# An antibody against a barrier-to-autointegration factor-like protein, swap by swap

Let's begin with the surface the antibody covered: a largely helical patch, where charged side chains lay among hydrophobic ones, on a barrier-to-autointegration factor-like protein from Percomorphaceae. Every structure and binding effect you'll meet here was computed, and none was measured.

The target: MAGFLLFHRPSSQRGPSCSSRCFPGLSMSSTTQKHRDFVGEPMGDKSVTALSGIGATLGEKLRQQGFDKAYVVLGQFLLLKKDPEMFSEWLKDASGANGRQAAVCTQCLREWSDAFL

The starting antibody Fv: VH: QVQLQQSGPRLVRPSQTLSLTCAISGDSMSKSYKLWSWIRQSPSRGLEWLGRTTVYLFIRNDYAVSVKSRITVNPDTSRNQFTLQLNSVTPEDTALYYCARDGHFRGGFVSDAFAYWGQGTLVTVSS VL: QSALTQPASVSGSPGQSITISCTGTSSDVENLDDVNWYQQHPDKAPKVLLYEDDERVSGVSSRFSGSKSGNTASLTISGLQAEDQADYHCSSRGSGRTIVFGGGTKLTVL

Predicted structure:
Amino acid sequence: MAGFLLFHRPSSQRGPSCSSRCFPGLSMSSTTQKHRDFVGEPMGDKSVTALSGIGATLGEKLRQQGFDKAYVVLGQFLLLKKDPEMFSEWLKDASGANGRQAAVCTQCLREWSDAFL
Amino acid sequence: QVQLQQSGPRLVRPSQTLSLTCAISGDSMSKSYKLWSWIRQSPSRGLEWLGRTTVYLFIRNDYAVSVKSRITVNPDTSRNQFTLQLNSVTPEDTALYYCARDGHFRGGFVSDAFAYWGQGTLVTVSS
Amino acid sequence: QSALTQPASVSGSPGQSITISCTGTSSDVENLDDVNWYQQHPDKAPKVLLYEDDERVSGVSSRFSGSKSGNTASLTISGLQAEDQADYHCSSRGSGRTIVFGGGTKLTVL
Repeated sequence: MAGFLLFHRPSSQRGPSCSSRCFPGLSMSSTTQKHRDFVGEPMGDKSVTALSGIGATLGEKLRQQGFDKAYVVLGQFLLLKKDPEMFSEWLKDASGANGRQAAVCTQCLREWSDAFL
Repeated sequence: QVQLQQSGPRLVRPSQTLSLTCAISGDSMSKSYKLWSWIRQSPSRGLEWLGRTTVYLFIRNDYAVSVKSRITVNPDTSRNQFTLQLNSVTPEDTALYYCARDGHFRGGFVSDAFAYWGQGTLVTVSS
Repeated sequence: QSALTQPASVSGSPGQSITISCTGTSSDVENLDDVNWYQQHPDKAPKVLLYEDDERVSGVSSRFSGSKSGNTASLTISGLQAEDQADYHCSSRGSGRTIVFGGGTKLTVL
């Protein structure tokens, strides 16, 4: 996997927004904006904390395990064949995320991958 | 509609192995990630989660500390079922045993809750 | 000892509201993880009512509600009815990817 790992995308296009309808009990305005910011453009070299649902505390736990960039977490999502249940369970184990945080992050990666991969 | 059908003996002698089977209909162990658990209930201990298995990409089992040295949960994807084996039983293992699956609730995401339960099997361990 | 502490019994009269607590016994600096609530009638398997602290399973009456503050979760049943008489259990994630249940609470409707 060394060398050329940049993902090529057909166009920079916003994916459909689902976060506010899919995650009751979360702040709709703040989660929606972070989510939209992430899924609306290529992730590049963004920190793991750019992922929706991943704040400083969860991000630090992920960094300690080598998941310091959003693209590394995407790699894990893809290794789990984009299975949302398996990824959510992994994220809860790896970061200490609760069910809501894990669902938000999973949806974020799903929407990004649907738009750019 | 997911259904979990249990089978196995109701009487087991001390020091023997307790074996129970949970047959799954309306769902598949191999087509998506699910968590398949065994839970028991007794008047003195209440509900007690014993362990679980998953087999979607690879087999992973997790066991409660209290039974970890004696328990095995075995998936059988070809028969769409999973078994509990609890070795070296004592009368303290007398309980109502359930198999269970995690829930898919709003949005299709997994919850830590057990939405589907088998019918229960009362297992008595005595001479 | 159960990792989650529930009162052994609670009682109430029809029409009243009652609350059942579920308290983590782990370190006082860590919040209780997502809590699930189950209702169990005699001779039946538990039935999940709430998940993720306060999310109601589809088809469960709005009389059942949940909350969590610090290391204590609560199940509240408003407008108590005779059929609410049952055992109630909480569960949460334990250490090492385990699941733990509370000791259970017997609700008596007077």

I'll mark antibody residues HC for heavy chain or LC for light chain, and leave target residues unprefixed. Numbering is sequential along each chain. Each trial was built on and compared with the reference, the best design up to that point.

## Trial 1: HC R60S and HC R106F

HC R60 in CDR-H2 became serine, and HC R106 in CDR-H3 became phenylalanine. Neither arginine had touched the target consistently. The predicted effect was negative, so the start remained the reference. The variant could not be placed reliably on the target, which left no contacts to explain why.

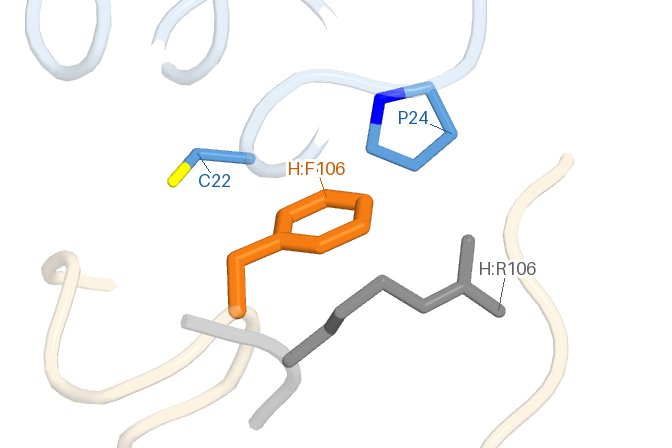
HC R106F overlaid on the reference pose, with the old side chain gray, the new one orange, and target C22 and P24 blue. In every panel, a dashed line is a polar contact in that particular model; only those that persist from model to model count as bonds in the text.

## Trial 2: HC D102R and HC G108F

In CDR-H3, HC D102 became arginine and HC G108 became phenylalanine. Again, neither old residue had a lasting contact. The pair was predicted to boost binding greatly and became the reference.

HC R102 formed a salt bridge with E89, while HC F108 lay against P24, G99 and R100. Elsewhere, LC D34 paired with K92 and LC R93 with E89. Trading an acid for a base near E89 plausibly helped, as might the added ring, but their contributions weren't separated here.

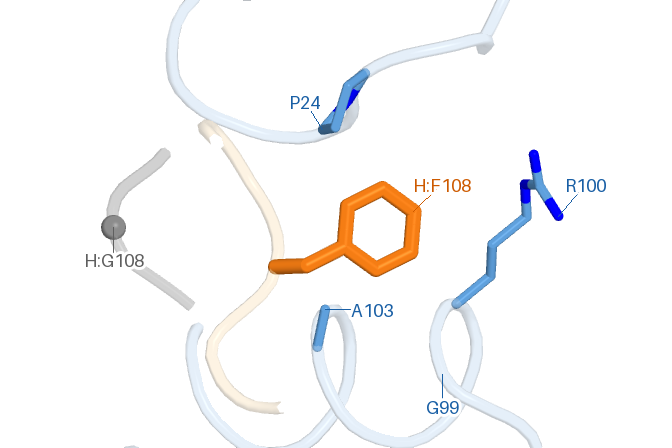
HC G108F near target P24, G99, R100 and A103, with the old binder overlaid on the new pose.

## Trial 3: HC Y33I

Now to CDR-H1, where isoleucine replaced HC Y33, which had rested against E85, M86 and E89. Predicted affinity was much lower, and the swap was dropped. Isoleucine kept only M86, the antibody shifted, and HC L57 and HC F58 lost that methionine. The broad tyrosine ring may have positioned the neighboring loop too.

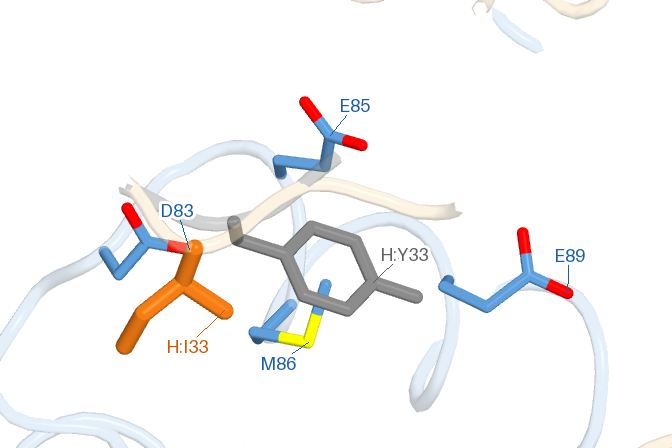
HC Y33I beside target D83, E85, M86 and E89.

## Trial 4: HC V110R and LC E55Y

HC V110, nestled against E85, S88 and E89, became arginine. LC E55, salt-bridged to R100, became tyrosine. Together they were expected to hurt badly, and the reference stood.

HC R110 did pair with E85, and LC Y55 hydrogen-bonded to R100. But the pose moved, and HC R102 sat near the similarly charged K92. Perhaps arginine was too long for the valine's space.

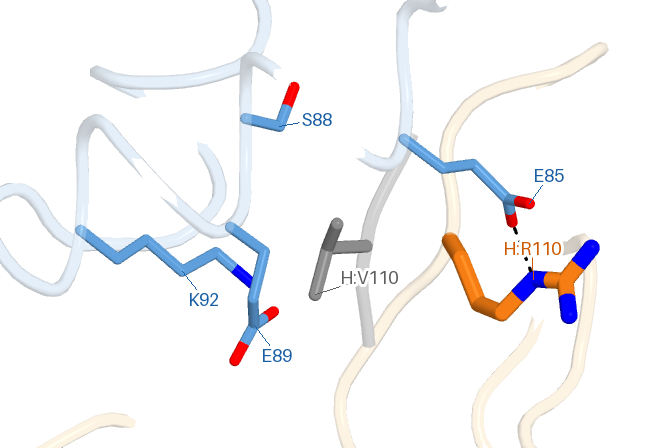
HC V110R among target E85, S88, E89 and K92.

## Trial 5: LC E55Q

Here LC E55, the CDR-L2 partner of R100, became neutral glutamine. The swap was predicted to be tolerated, with little change, and wasn't kept. Glutamine lost the salt bridge and merely grazed G25. That bridge therefore seemed dispensable, casting suspicion on HC V110R in the previous trial, though without clearing the tyrosine.

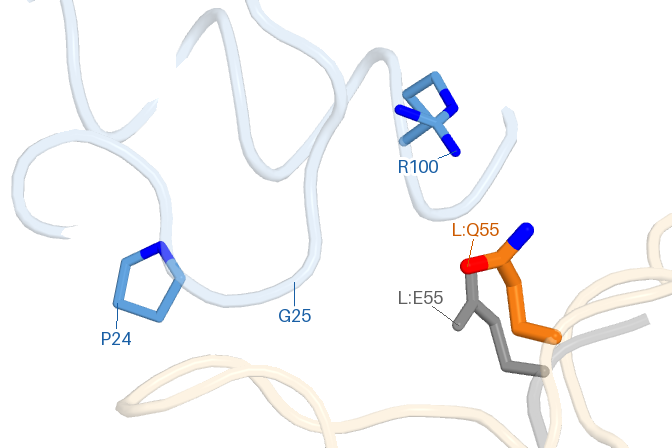
LC E55Q with target P24, G25 and R100.

## Trial 6: HC F108Y and LC E55R

HC F108, which touched P24, G99 and R100, became tyrosine, while LC E55, paired with R100, became arginine. This was predicted to diminish binding, and neither swap stayed. HC Y108 only brushed R110. LC R55 hydrogen-bonded to the G25 backbone but approached R100. Charge repulsion, lost ring packing or both could have been responsible.

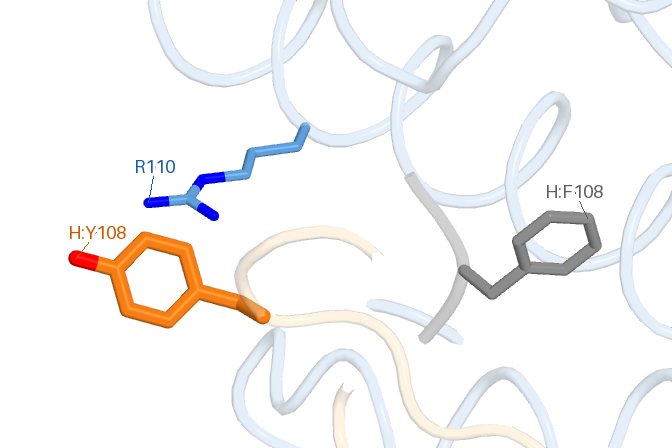
HC F108Y near target R110, with the old binder superimposed on the new pose.

## Trial 7: HC L57Y

In CDR-H2, HC L57 had leaned on K81 and M86, and tyrosine took its place. The swap was predicted to be advantageous, giving us a new reference. Tyrosine preserved that packing and added a hydrogen bond to the L79 backbone, probably the benefit of a longer side chain with a polar tip. As the pose adjusted, HC H104 also hydrogen-bonded to E85.

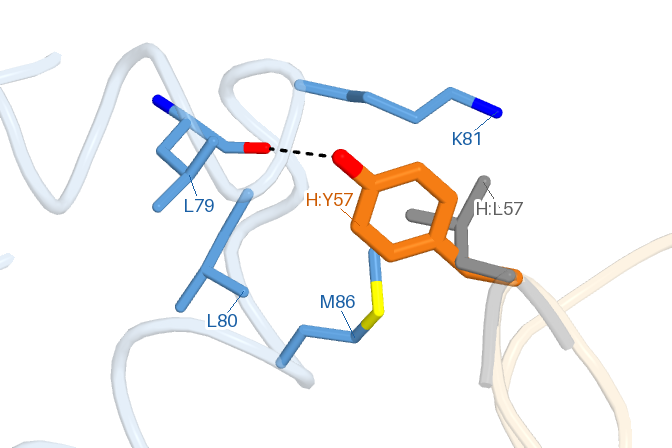
HC L57Y alongside target L79, L80, K81 and M86.

## Trial 8: HC H104A and LC R93S

Alanine replaced HC H104, that partner of E85. Serine replaced LC R93 in CDR-L3, which had bridged E89 and D93 while lying against K92. The predicted effect was strongly negative, and both were discarded. Neither small residue held a contact, and the antibody adopted a different pose. Losing partners for the target's acids was the likely cost.

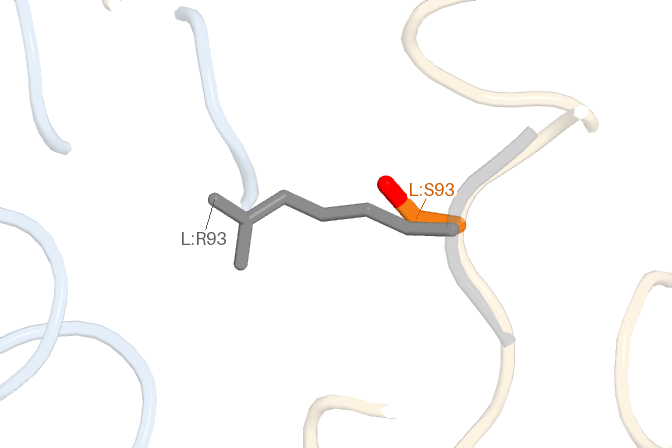
LC R93S, with the old binder overlaid on the new pose and no target residue near enough to draw.

## Trial 9: HC Y33F and HC F108G

HC Y33, against E85, M86 and E89, lost its hydroxyl, and HC F108, then against G99 and R100, returned to glycine. Predicted affinity was lower, so the reference held.

In a shifted pose, HC F33 retained the tyrosine's packing partners, whereas HC G108 scarcely reached A103. That suggested the missing CDR-H3 ring mattered, although the hydroxyl may have contributed.

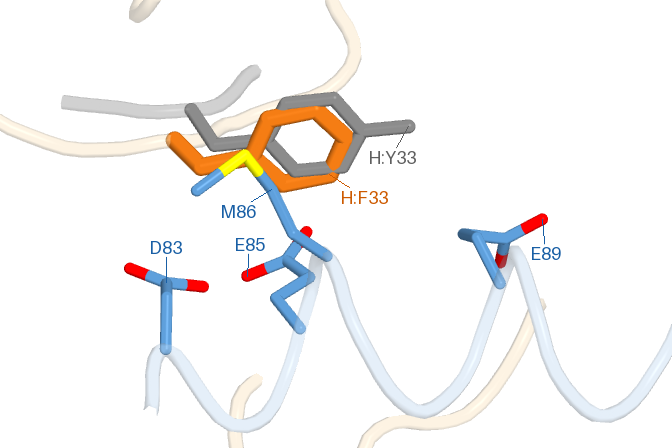
HC Y33F next to target D83, E85, M86 and E89.

## Trial 10: HC Y33T

This time threonine replaced HC Y33 at its seat on E85, M86 and E89. It was predicted to be very damaging and was set aside. Threonine hydrogen-bonded to D83, but the antibody moved and HC Y57 lost L79, K81 and M86. Like isoleucine, this smaller, branched residue apparently couldn't stand in for a ring.

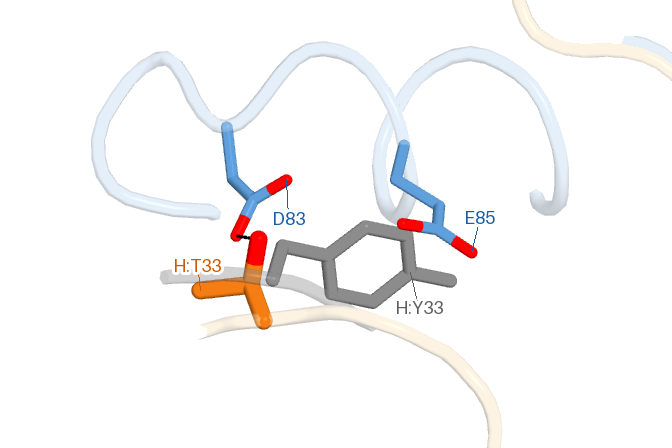
HC Y33T near target D83 and E85, with the old binder placed on the new pose.

## Trial 11: HC G107P and HC F109S

Back in CDR-H3, HC G107, which just skimmed A103, became proline. HC F109, in contact with P84, A103, T106 and R110, became serine. The combination was expected to help and was carried forward as the reference.

Proline still only skimmed A103, while HC S109 touched it and hydrogen-bonded to the G99 backbone. The pose shifted, with HC F108 moving from G99 and R100 to A103 and T106. A stiffer loop with less bulk may have settled better against this helix, but neither swap was tested alone.

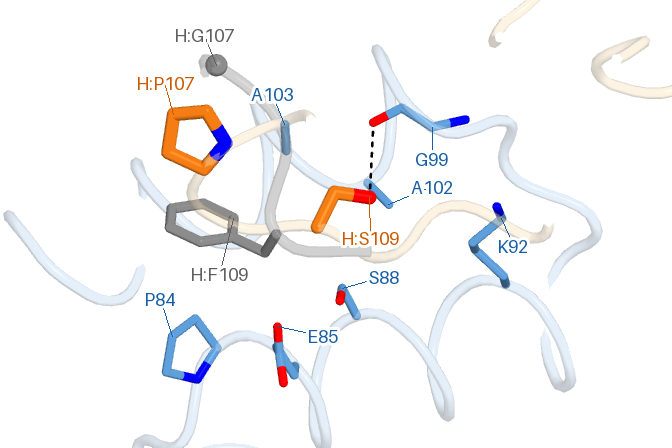
HC G107P and HC F109S, with target residues including P84, G99 and A103.

## Trial 12: HC Y57E and HC S109F

HC Y57, hydrogen-bonded to the L79 backbone and touching L80, K81 and M86, became glutamate. HC S109, at G99 and A103, reverted to phenylalanine. These swaps were predicted to diminish binding sharply and weren't retained.

HC E57 paired with K81 and kept M86, while HC F109 contacted G99, R100 and A103. Both positions lost their hydrogen bonds to the target backbone, for which the new contacts presumably couldn't compensate.

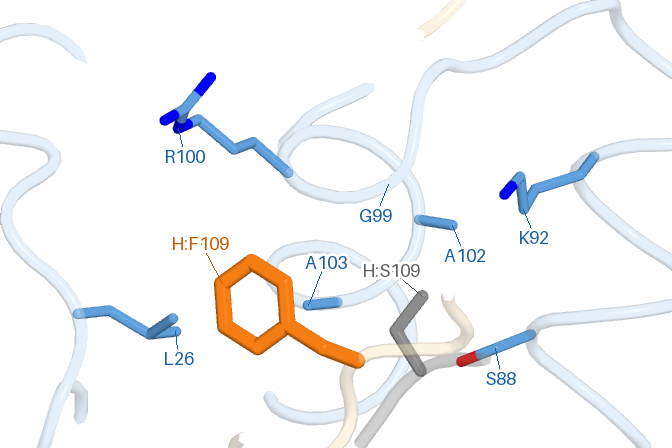
HC S109F amid target residues including K92, G99, R100 and A103.

## Trial 13: HC P107L and LC R93G

Leucine replaced HC P107, in glancing contact with A103, and glycine replaced LC R93, the partner of E89 and D93. Predicted affinity was far lower, leaving the reference unchanged. Neither newcomer engaged the target steadily, and HC V110 lost E89 and K92. With trial 8, this implicated the arginine, though each removal came with another swap.

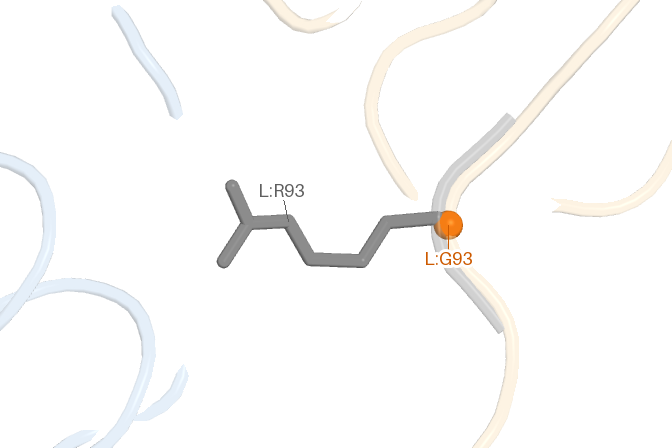
LC R93G, with the old binder superimposed on the new pose and no target residue within drawing range.

## Trial 14: HC Y33R

HC Y33, still against E85, M86 and E89 and now hydrogen-bonded to E89, became arginine. The swap was expected to hurt severely, so tyrosine stayed. Arginine lay against D83, close to positive K81, and HC Y57 lost L79 and L80. Repulsion may have compounded the loss of the ring.

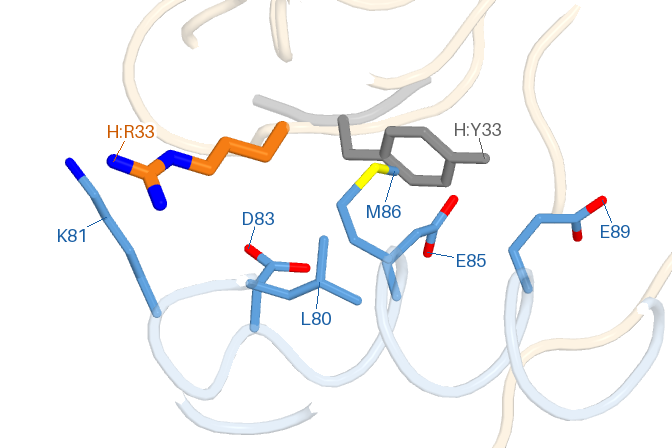
HC Y33R with target L80, K81, D83, E85, M86 and E89.

## Trial 15: HC L35R

HC L35 in CDR-H1, which lightly touched E89, became arginine. This was predicted to be highly damaging and wasn't adopted. Arginine formed a salt bridge with E89, but HC Y56 lost its hydrogen bond to K81, as did HC S109 to G99. With HC R102 and LC R93 already at E89, another arginine may have crowded the site.

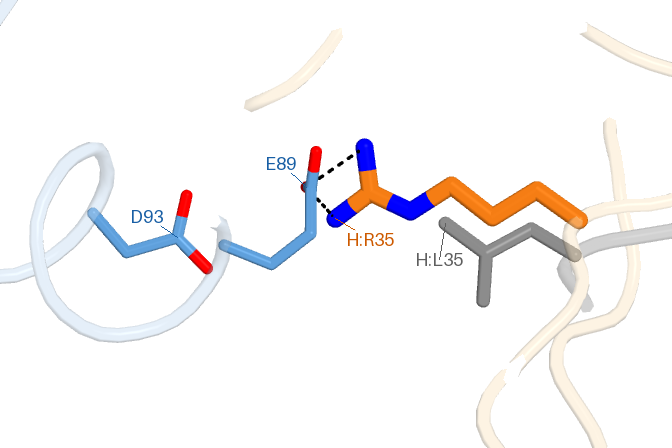
HC L35R facing target E89 and D93.

## What this target wanted

The best design came from trial 11 and carried HC L57Y, HC D102R, HC G107P, HC G108F and HC F109S. Its predicted affinity was much higher than the start's, and its interface was modelled with confidence.

Its sequence: VH: QVQLQQSGPRLVRPSQTLSLTCAISGDSMSKSYKLWSWIRQSPSRGLEWLGRTTVYYFIRNDYAVSVKSRITVNPDTSRNQFTLQLNSVTPEDTALYYCARRGHFRPFSVSDAFAYWGQGTLVTVSS VL: QSALTQPASVSGSPGQSITISCTGTSSDVENLDDVNWYQQHPDKAPKVLLYEDDERVSGVSSRFSGSKSGNTASLTISGLQAEDQADYHCSSRGSGRTIVFGGGTKLTVL

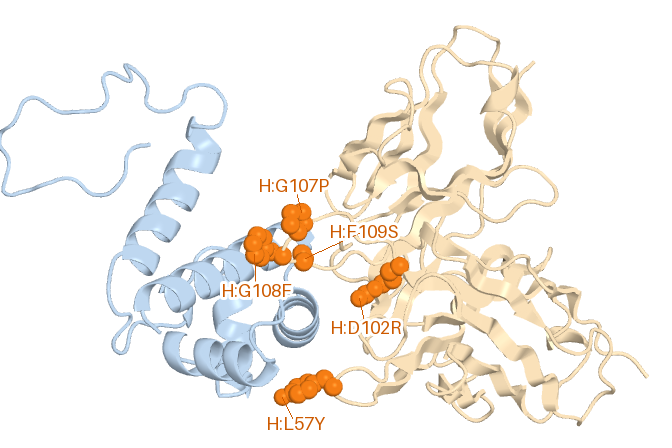
The whole final complex, with the target pale blue, the antibody pale orange, and side chains that differ from the start as orange spheres.

So, what should you take home? Around M86, the predictions favored aromatic rings: tyrosine at HC 33, and a tyrosine at HC 57 that reached the L79 backbone. Along the acidic stretch of E85, E89 and D93, they favored designs with arginine at HC 102 and LC 93 and histidine at HC 104. Against the helix from G99 to R110, they preferred proline, phenylalanine and serine at HC 107 to 109. Much of that evidence came from paired swaps.

They disfavored removing the ring at HC 33, designs that shortened LC R93, and designs with extra arginine at HC 35 or HC 110. A new salt bridge alone didn't ensure higher predicted affinity, so look at what happens to the contacts around it.